Side-chain choices for a minibinder against a Microlunatus dehydratase

The target is a putative pterin-4-alpha-carbinolamine dehydratase from Microlunatus, or possibly one domain of it: MPRLLTSEDVAVQLRDLPGWAYADDRLVREVQLATFAAALDLVVAVGGEAEEMNHHPDVDLRYDRVRFALWTHVAGGVTQYDVELAHRISALLP

The starting design is a 64-residue minibinder: MNEDDEEGFMRVRLKIPKGTFDEKEATEIFKEYIKKYPKRRRALKRLYKQFLELMEEYRKRRKQ

This is the structural model for those sequences.
């Protein structure tokens, strides 16, 4: 089971994660896409990364807006897996 | 290889948008994407089913 990161640990990691925030023991990011098709493309691509990591985000899809909330359920908060997934998601955002 | 995309697919919650929403466009895009992504077909069909349920609920709210 991965270790739960402290708020200080998360703050350090956020230095390299522009656009992400730490809230409610989650790493969160909301993105606005130009179209529903673009939003669905992003969700599909993130699903591929999540499957590869065997670590899955919570995703709210509101037509052309996508909100990611990353946390490790068994740890009850943010772990290094959430940080890695955030980096992979950021790499998918043009 | 795991054929069940549900096992490896993220948990997606569709939300009813507040403003204008083009239901016909969204439906056509789902149908296209189900054909375009055969490895993600089960996950996309699940998402499409969720979309249809949300649209039915949305229509009920508008009638009231």
């Amino acid at each position: 089971m991965p270790r739960l990161l402290t708020s200080e640990d998360v703050a350090v990691q956020l230095r390299d994660l522009p656009g992400w925030a730490y809230a409610d023991d989650r790493l969160v990011r909301e993105v606005q896409l130009a179209t529903f098709a673009a939003a669905l493309d992003l969700v599909v691509a993130v699903g591929g990364e999540a499957e590869e990591m065997n670590h899955h985000p919570d995703v709210d899809l509101r037509y052309d807006r996508v909100r990611f909330a990353l946390w490790t359920h068994v740890a009850g908060g943010v772990t290094q897996y959430d940080v890695e997934l955030a980096h992979r998601i950021s790499a998918l955002l043009p | 290889m795991n054929e069940d995309d549900e096992e490896g697919f993220m948990r997606v919650r569709l939300k009813i948008p507040k403003g204008t929403f083009d239901e016909k466009e969204a439906t056509e895009i789902f149908k296209e994407y189900i054909k375009k992504y055969p490895k993600r077909r089960r996950a996309l069909k699940r998402l499409y089913k969720q979309f249809l349920e949300l649209m039915e609920e949305y229509r009920k709210r508008r009638k009231q």

The site combines a target helix, carrying Phe36, Ala37, Leu40, Asp41, Val43, Val44, Gly47 and Glu51, with a target strand running from Asp58 to Arg62. The binder pairs its own strand with the target's and lays its first helix against the target helix. All structures here are computed, and every effect on binding is a judgment from how a structure prediction model rates the interface, not a measurement.

What does V12W+R13Y do in the binder's strand?

Result: Predicted binding is weaker. In the starting design, binder Val12 rests on target Val59, while the backbone of binder Arg13 hydrogen-bonds to target Val59 and Leu61. The variant cannot be placed reliably, so crowding by the new rings is only a possible cause.

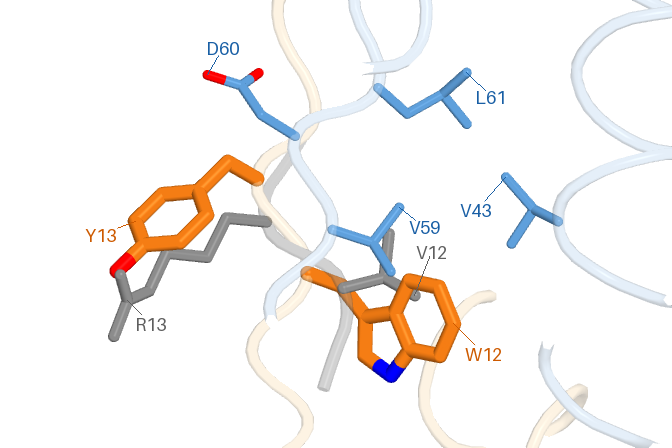
V12W+R13Y near target Val43, Val59, Asp60 and Leu61, with old side chains gray, new ones orange and target residues blue. Here and below, any dashes link polar atoms that lie close in one sampled model; the text follows the consensus of the predictions, so the two can differ.

How does R13I+Y37I, in the strand and a loop, fare?

Result: This design is predicted to bind more weakly, and its position on the target is uncertain. Isoleucine cannot reproduce the hydrogen bond from binder Tyr37 to target Asp41, but either substitution could be responsible.

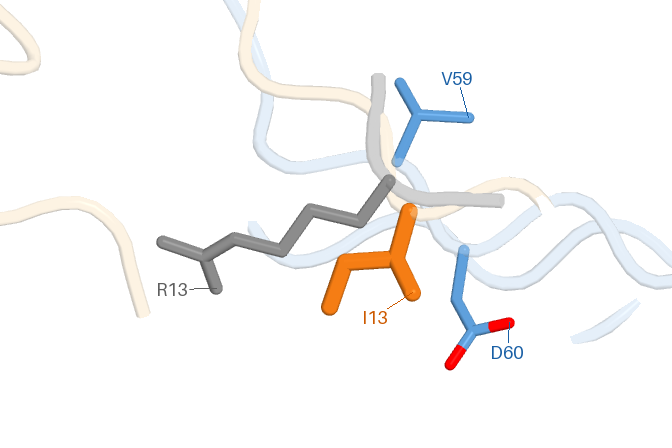
R13I beside target Val59 and Asp60.

What about F30W+Y33L in the first helix?

Result: Predicted binding is weaker. Binder Phe30 originally lies against target Phe36 and Leu40, and binder Tyr33 against target Leu40 and Asp41. Enlarging one ring while removing the other may spoil that fit, though no dependable structure emerges to show it.

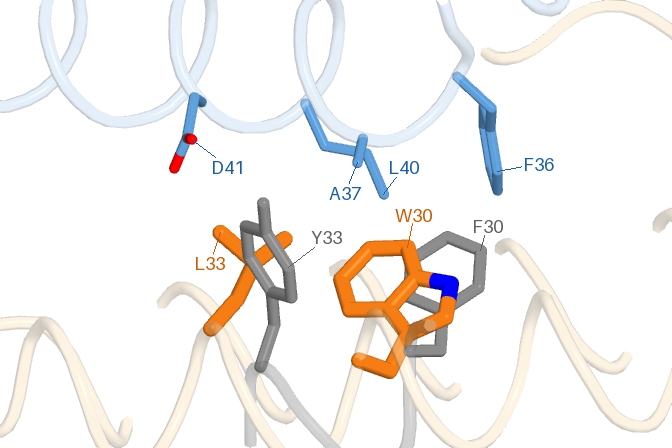
F30W+Y33L with target Phe36, Ala37, Leu40 and Asp41.

What follows from L14M+D22T, in the strand and the loop after it?

Result: The pair gives weaker predicted binding. It replaces binder Leu14, which sits on target Leu61, and binder Asp22, which only grazes target Tyr63. Flexible methionine might fill the leucine's place less well, but the modelled complex is too uncertain to tell.

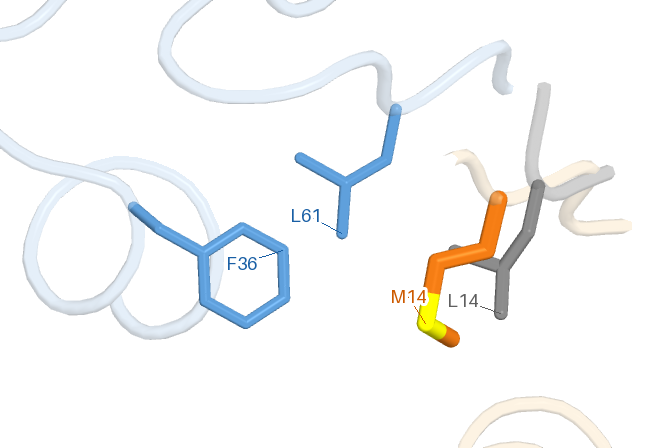
L14M near target Phe36 and Leu61.

What does Y33F do alone in the first helix?

Result: Predicted binding is much stronger, making this the best design so far. Removing the hydroxyl costs hydrogen bonds to target Asp41 and the backbone of target Ala37, yet the ring lies against both residues and Leu40. Binder Lys36 also gains a salt bridge to target Asp41. Burying a hydroxyl means stripping away its water, and here the hydrogen bonds may not repay that cost.

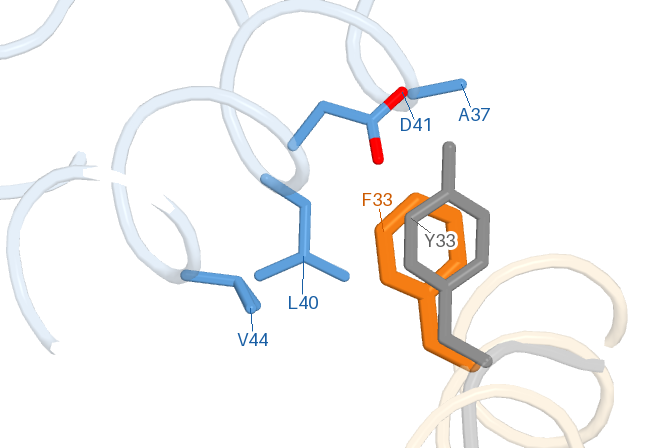
Y33F among target Ala37, Leu40, Asp41 and Val44.

How do the charge reversals K18E+K36E play out?

Result: The design is predicted to bind far more weakly and has no trustworthy placement. Binder Lys18, in a loop, has no lasting target contact, whereas binder Lys36, in the first helix, pairs with target Asp41. A glutamate there could repel the aspartate, although the substitutions are not tested separately.

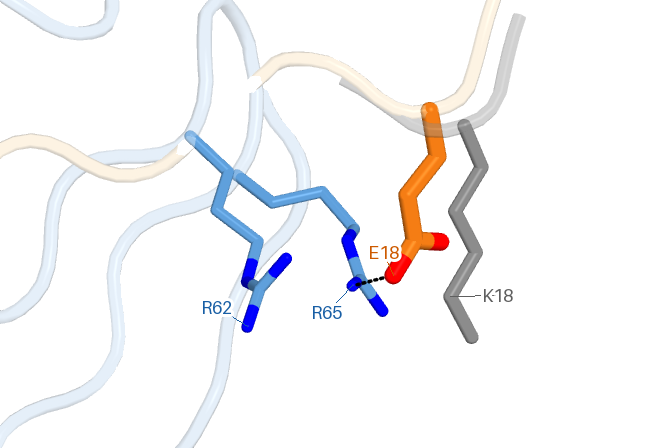
K18E with target Arg62 and Arg65.

What happens with K15D+A26I, in the strand and first helix?

Result: Predicted binding is stronger, and both substitutions join the best design so far. Binder Ile26 keeps alanine's contact with target Phe36 and also reaches target Tyr63. Binder Asp15 retains the backbone bond to target Leu61 but gives up lysine's contacts with target Asp60 and Arg62, salt bridge included. Binder Glu25 loses its hydrogen bond to target Tyr63. Added nonpolar packing may outweigh those losses, but the credit belongs to the pair.

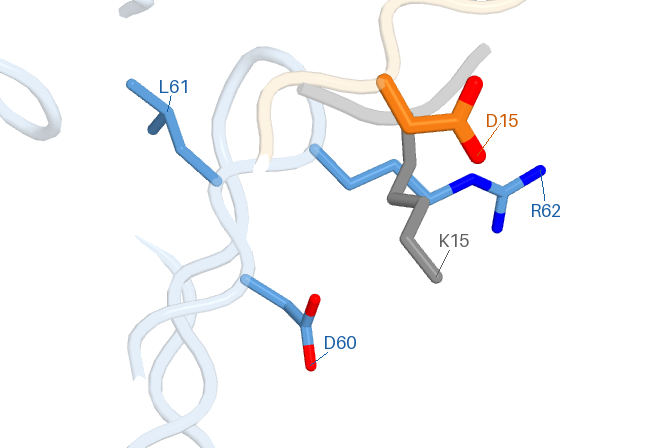
K15D beside target Asp60, Leu61 and Arg62.

Does M10L+F33M, in a loop and the first helix, make a difference?

Result: Predicted binding is about the same, so neither is kept. Binder Leu10 covers most of methionine's patch, including target Val43, Val46 and Val59, but not His56. Binder Met33 holds target Ala37, Leu40 and Asp41 while losing Val44. Both positions seem to accept another sizeable nonpolar side chain.

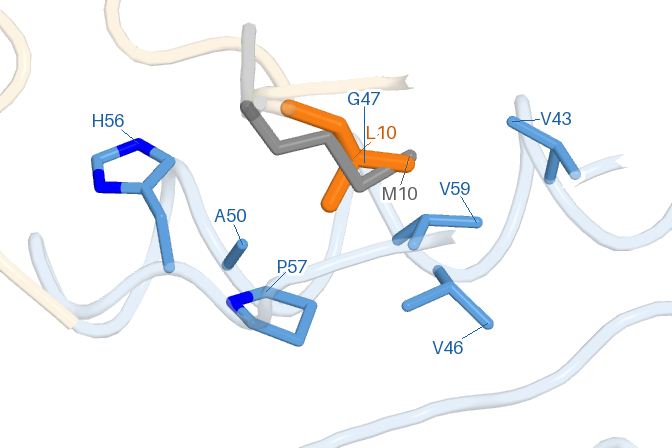
M10L among target Val43, Val46, Gly47, His56, Pro57 and Val59.

What comes of F9G+A43L, in a loop and the second helix?

Result: The design is predicted to bind more tightly and becomes the best design so far. Binder position 9 loses its ring contact with target Gly47 and merely brushes target His56, to which binder Gly8 no longer hydrogen-bonds. Binder Leu43 just reaches target Val43, where alanine had no consistent contact. These contacts do not explain the gain.

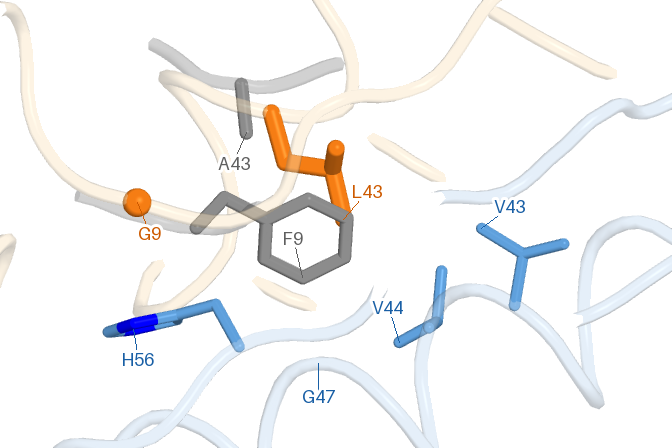
F9G+A43L with target Val43, Val44, Gly47 and His56.

How does R11Y+L43W, in the strand and second helix, compare?

Result: Predicted binding is much weaker. Binder Trp43 presses against target Val43 and Val44, and binder Asp15 gains a salt bridge to target Arg62. However, binder position 11 loses its backbone bond to target Pro57, keeping that to Val59. The bulky rings may disturb the strand pairing.

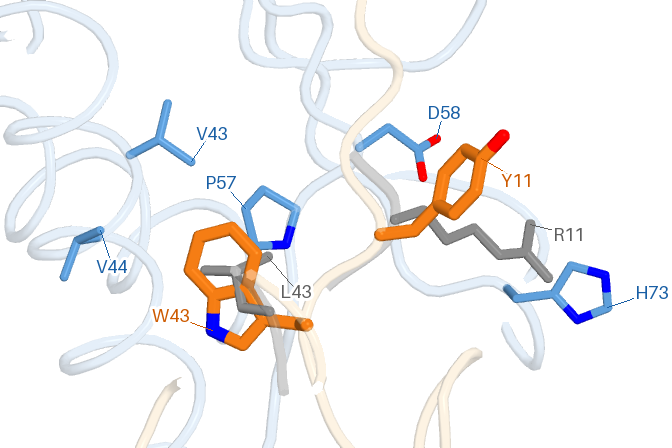
R11Y+L43W near target Val43, Val44, Pro57, Asp58 and His73.

What is the effect of F30S in the first helix?

Result: This design is predicted to bind far more weakly. Binder Phe30 covers target Phe36 and Leu40, whereas small, polar serine scarcely reaches Phe36. Lost hydrophobic packing is the likely cause, and new contacts elsewhere with target Arg62 and Tyr63 do not compensate.

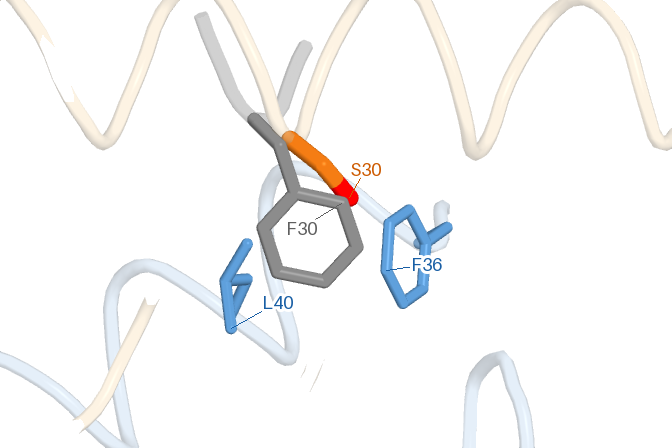
F30S beside target Phe36 and Leu40.

And V12L in the strand?

Result: Predicted binding is essentially unchanged, and valine stays. Binder Leu12 keeps the contact with target Val59 but loses Val43, while binder Gly8 regains its bond to target His56. There appears to be room for a slightly larger aliphatic side chain, but no reward.

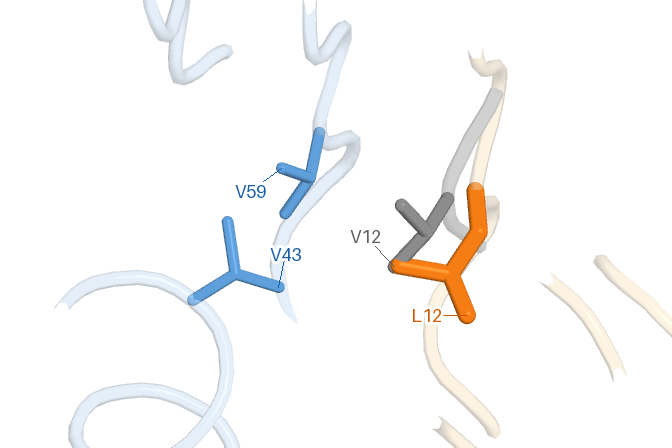
V12L with target Val43 and Val59.

What does M1D+R40L do in the binder's loops?

Result: Predicted binding holds level, and the pair is not carried forward. Binder position 1 makes no stable target contact either way. Binder Leu40 gives up arginine's salt bridge to target Glu51, stays on target Val44 and adds Gly47, which may be an even trade.

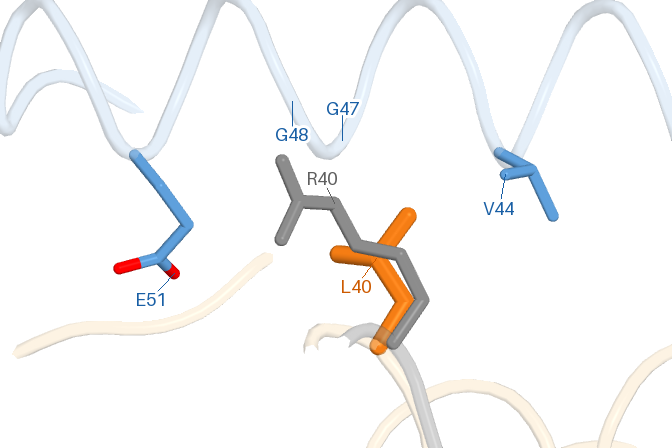
R40L near target Val44, Gly47, Gly48 and Glu51.

How about R13K+Y37V, in the strand and a loop?

Result: The design is predicted to bind about as tightly and is set aside. Binder Lys13 preserves the bonds to target Val59 and Leu61, which come from the backbone. Binder Val37 still meets target Val44 but lacks tyrosine's hydrogen bond to target Asp41. That bond seems dispensable here, perhaps offset by new contacts such as binder Leu47 with target Leu61.

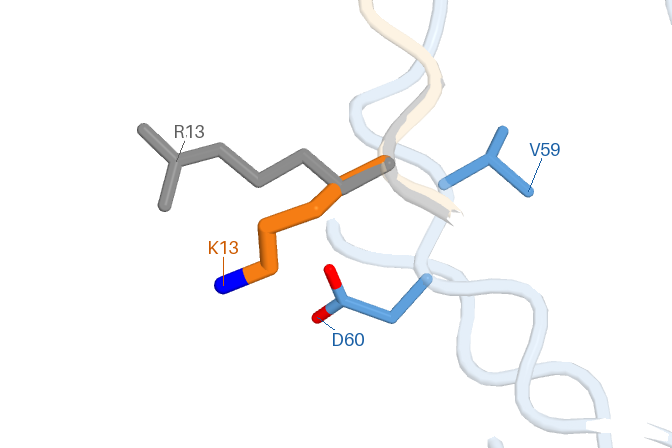
R13K beside target Val59 and Asp60.

Does D4T, near the binder's N-terminus, matter?

Result: Predicted binding is similar, so aspartate remains. Binder Asp4 touches and hydrogen-bonds to target His55, while threonine has no persistent partner. This loop contact probably contributes little.

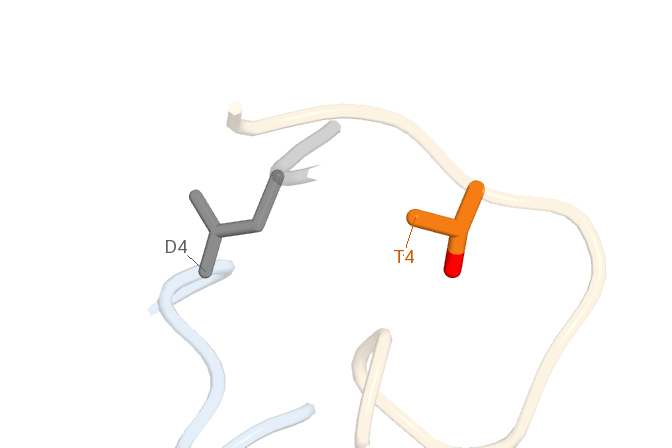
D4T, with the old binder laid onto the new pose.

What happens with I26T+R40L, in the first helix and a loop?

Result: Predicted binding is far weaker. Binder Thr26 still meets target Phe36, and binder Leu40 keeps target Val44 without the salt bridge to Glu51. Since R40L is tolerated alongside M1D, suspicion falls on threonine, which brings a polar hydroxyl to a nonpolar ring.

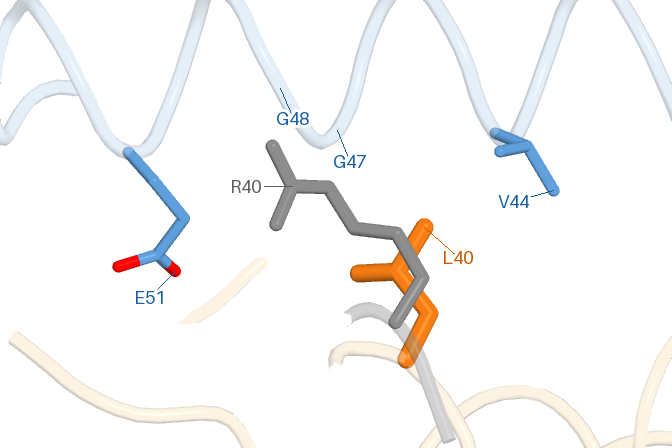
R40L with target Val44, Gly47, Gly48 and Glu51.

What does G9Y do in the loop before the strand?

Result: There is no clear change in predicted binding, and glycine stays. Binder Tyr9 skims target His56, as glycine does, and lightly touches target Glu51. The ring apparently finds little to hold.

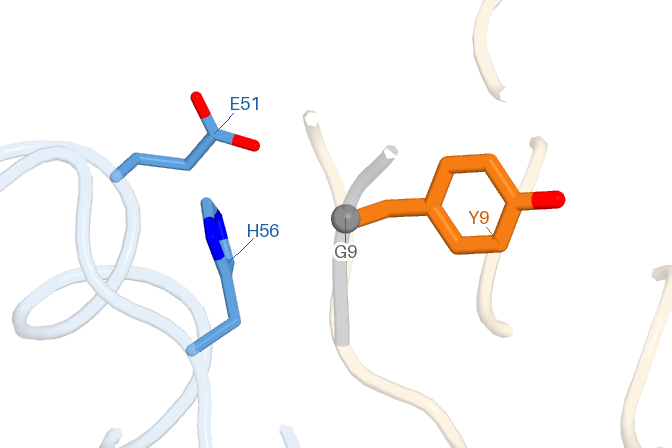
G9Y near target Glu51 and His56.

How does L14M+I29M, in the strand and first helix, fare?

Result: The design is predicted to bind much more weakly. Binder Met14 keeps target Leu61 and adds Phe36, binder Met29 keeps target Phe36 and Ala37, and binder Lys36 gains a salt bridge to target Asp41. The contacts do not account for the drop. One possibility is that branched side chains hold this region more firmly than flexible methionines.

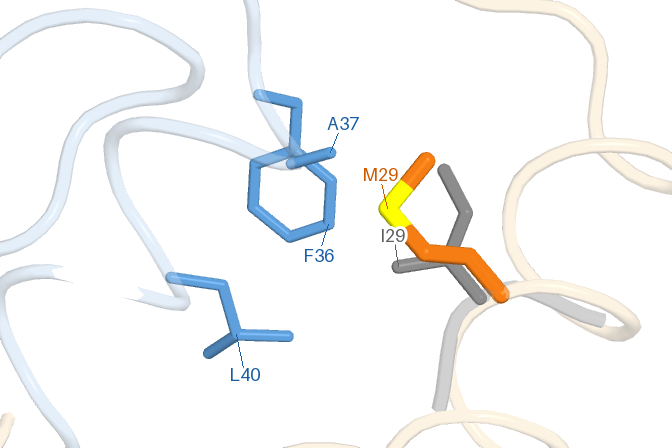
I29M beside target Phe36, Ala37 and Leu40.

What does the loop substitution R40L do by itself?

Result: Predicted binding is about the same, and arginine is retained. Binder Leu40 again exchanges the salt bridge to target Glu51 for contact with target Gly47. This supports I26T as the main reason for the large predicted loss with I26T+R40L.

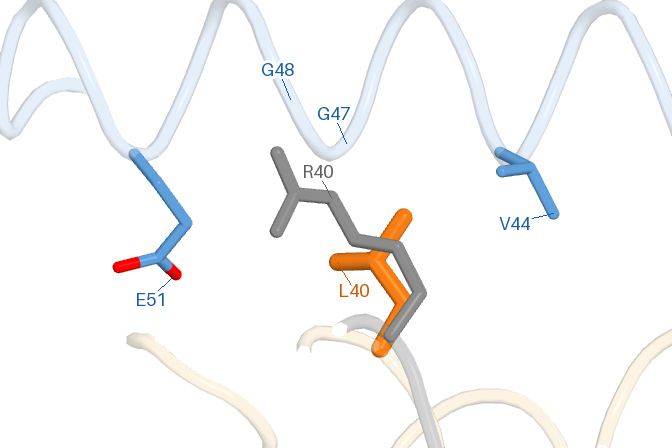
R40L alongside target Val44, Gly47, Gly48 and Glu51.

The best design overall carries F9G+K15D+A26I+Y33F+A43L and is predicted to bind much more tightly than the start: MNEDDEEGGMRVRLDIPKGTFDEKEITEIFKEFIKKYPKRRRLLKRLYKQFLELMEEYRKRRKQ

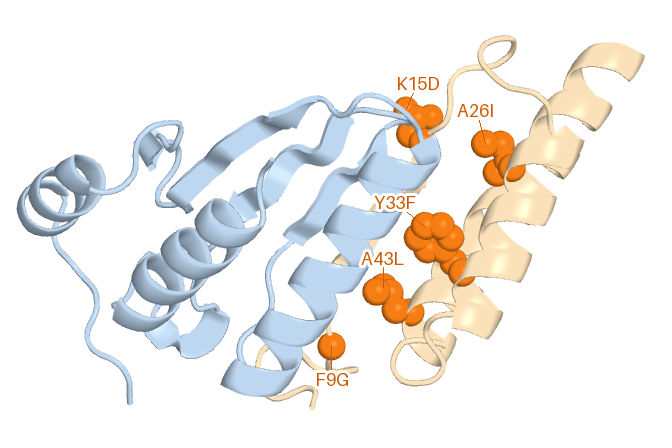
The whole final complex, with the target pale blue, the binder pale orange and side chains that differ from the start as orange spheres.

The predictions favor a binder that covers target Phe36, Ala37, Leu40 and Val44 with a nonpolar helix face, here binder Ile26, Ile29, Phe30 and Phe33, supported by Leu44 from the second helix. The clearest evidence is for phenylalanine over serine at binder position 30 and over tyrosine at 33. Isoleucine appears to suit position 26 far better than threonine.

The favored designs also pair the backbone of binder residues 11 to 15 with the target strand, with aliphatic side chains at binder positions 10, 12 and 14 meeting target Val59 and Leu61. Leucine is tolerated at 10 and 12, and lysine at 13. The polar contacts of binder Asp4, Tyr37 and Arg40 look replaceable, and position 9 needs no ring.

The predictions argue against hydroxyl groups at binder positions 26, 30 and 33. Less certainly, because they appear only in paired substitutions, they also disfavor large aromatics at binder positions 11 to 13 or 43, methionines at 14 and 29, and a negative charge facing target Asp41.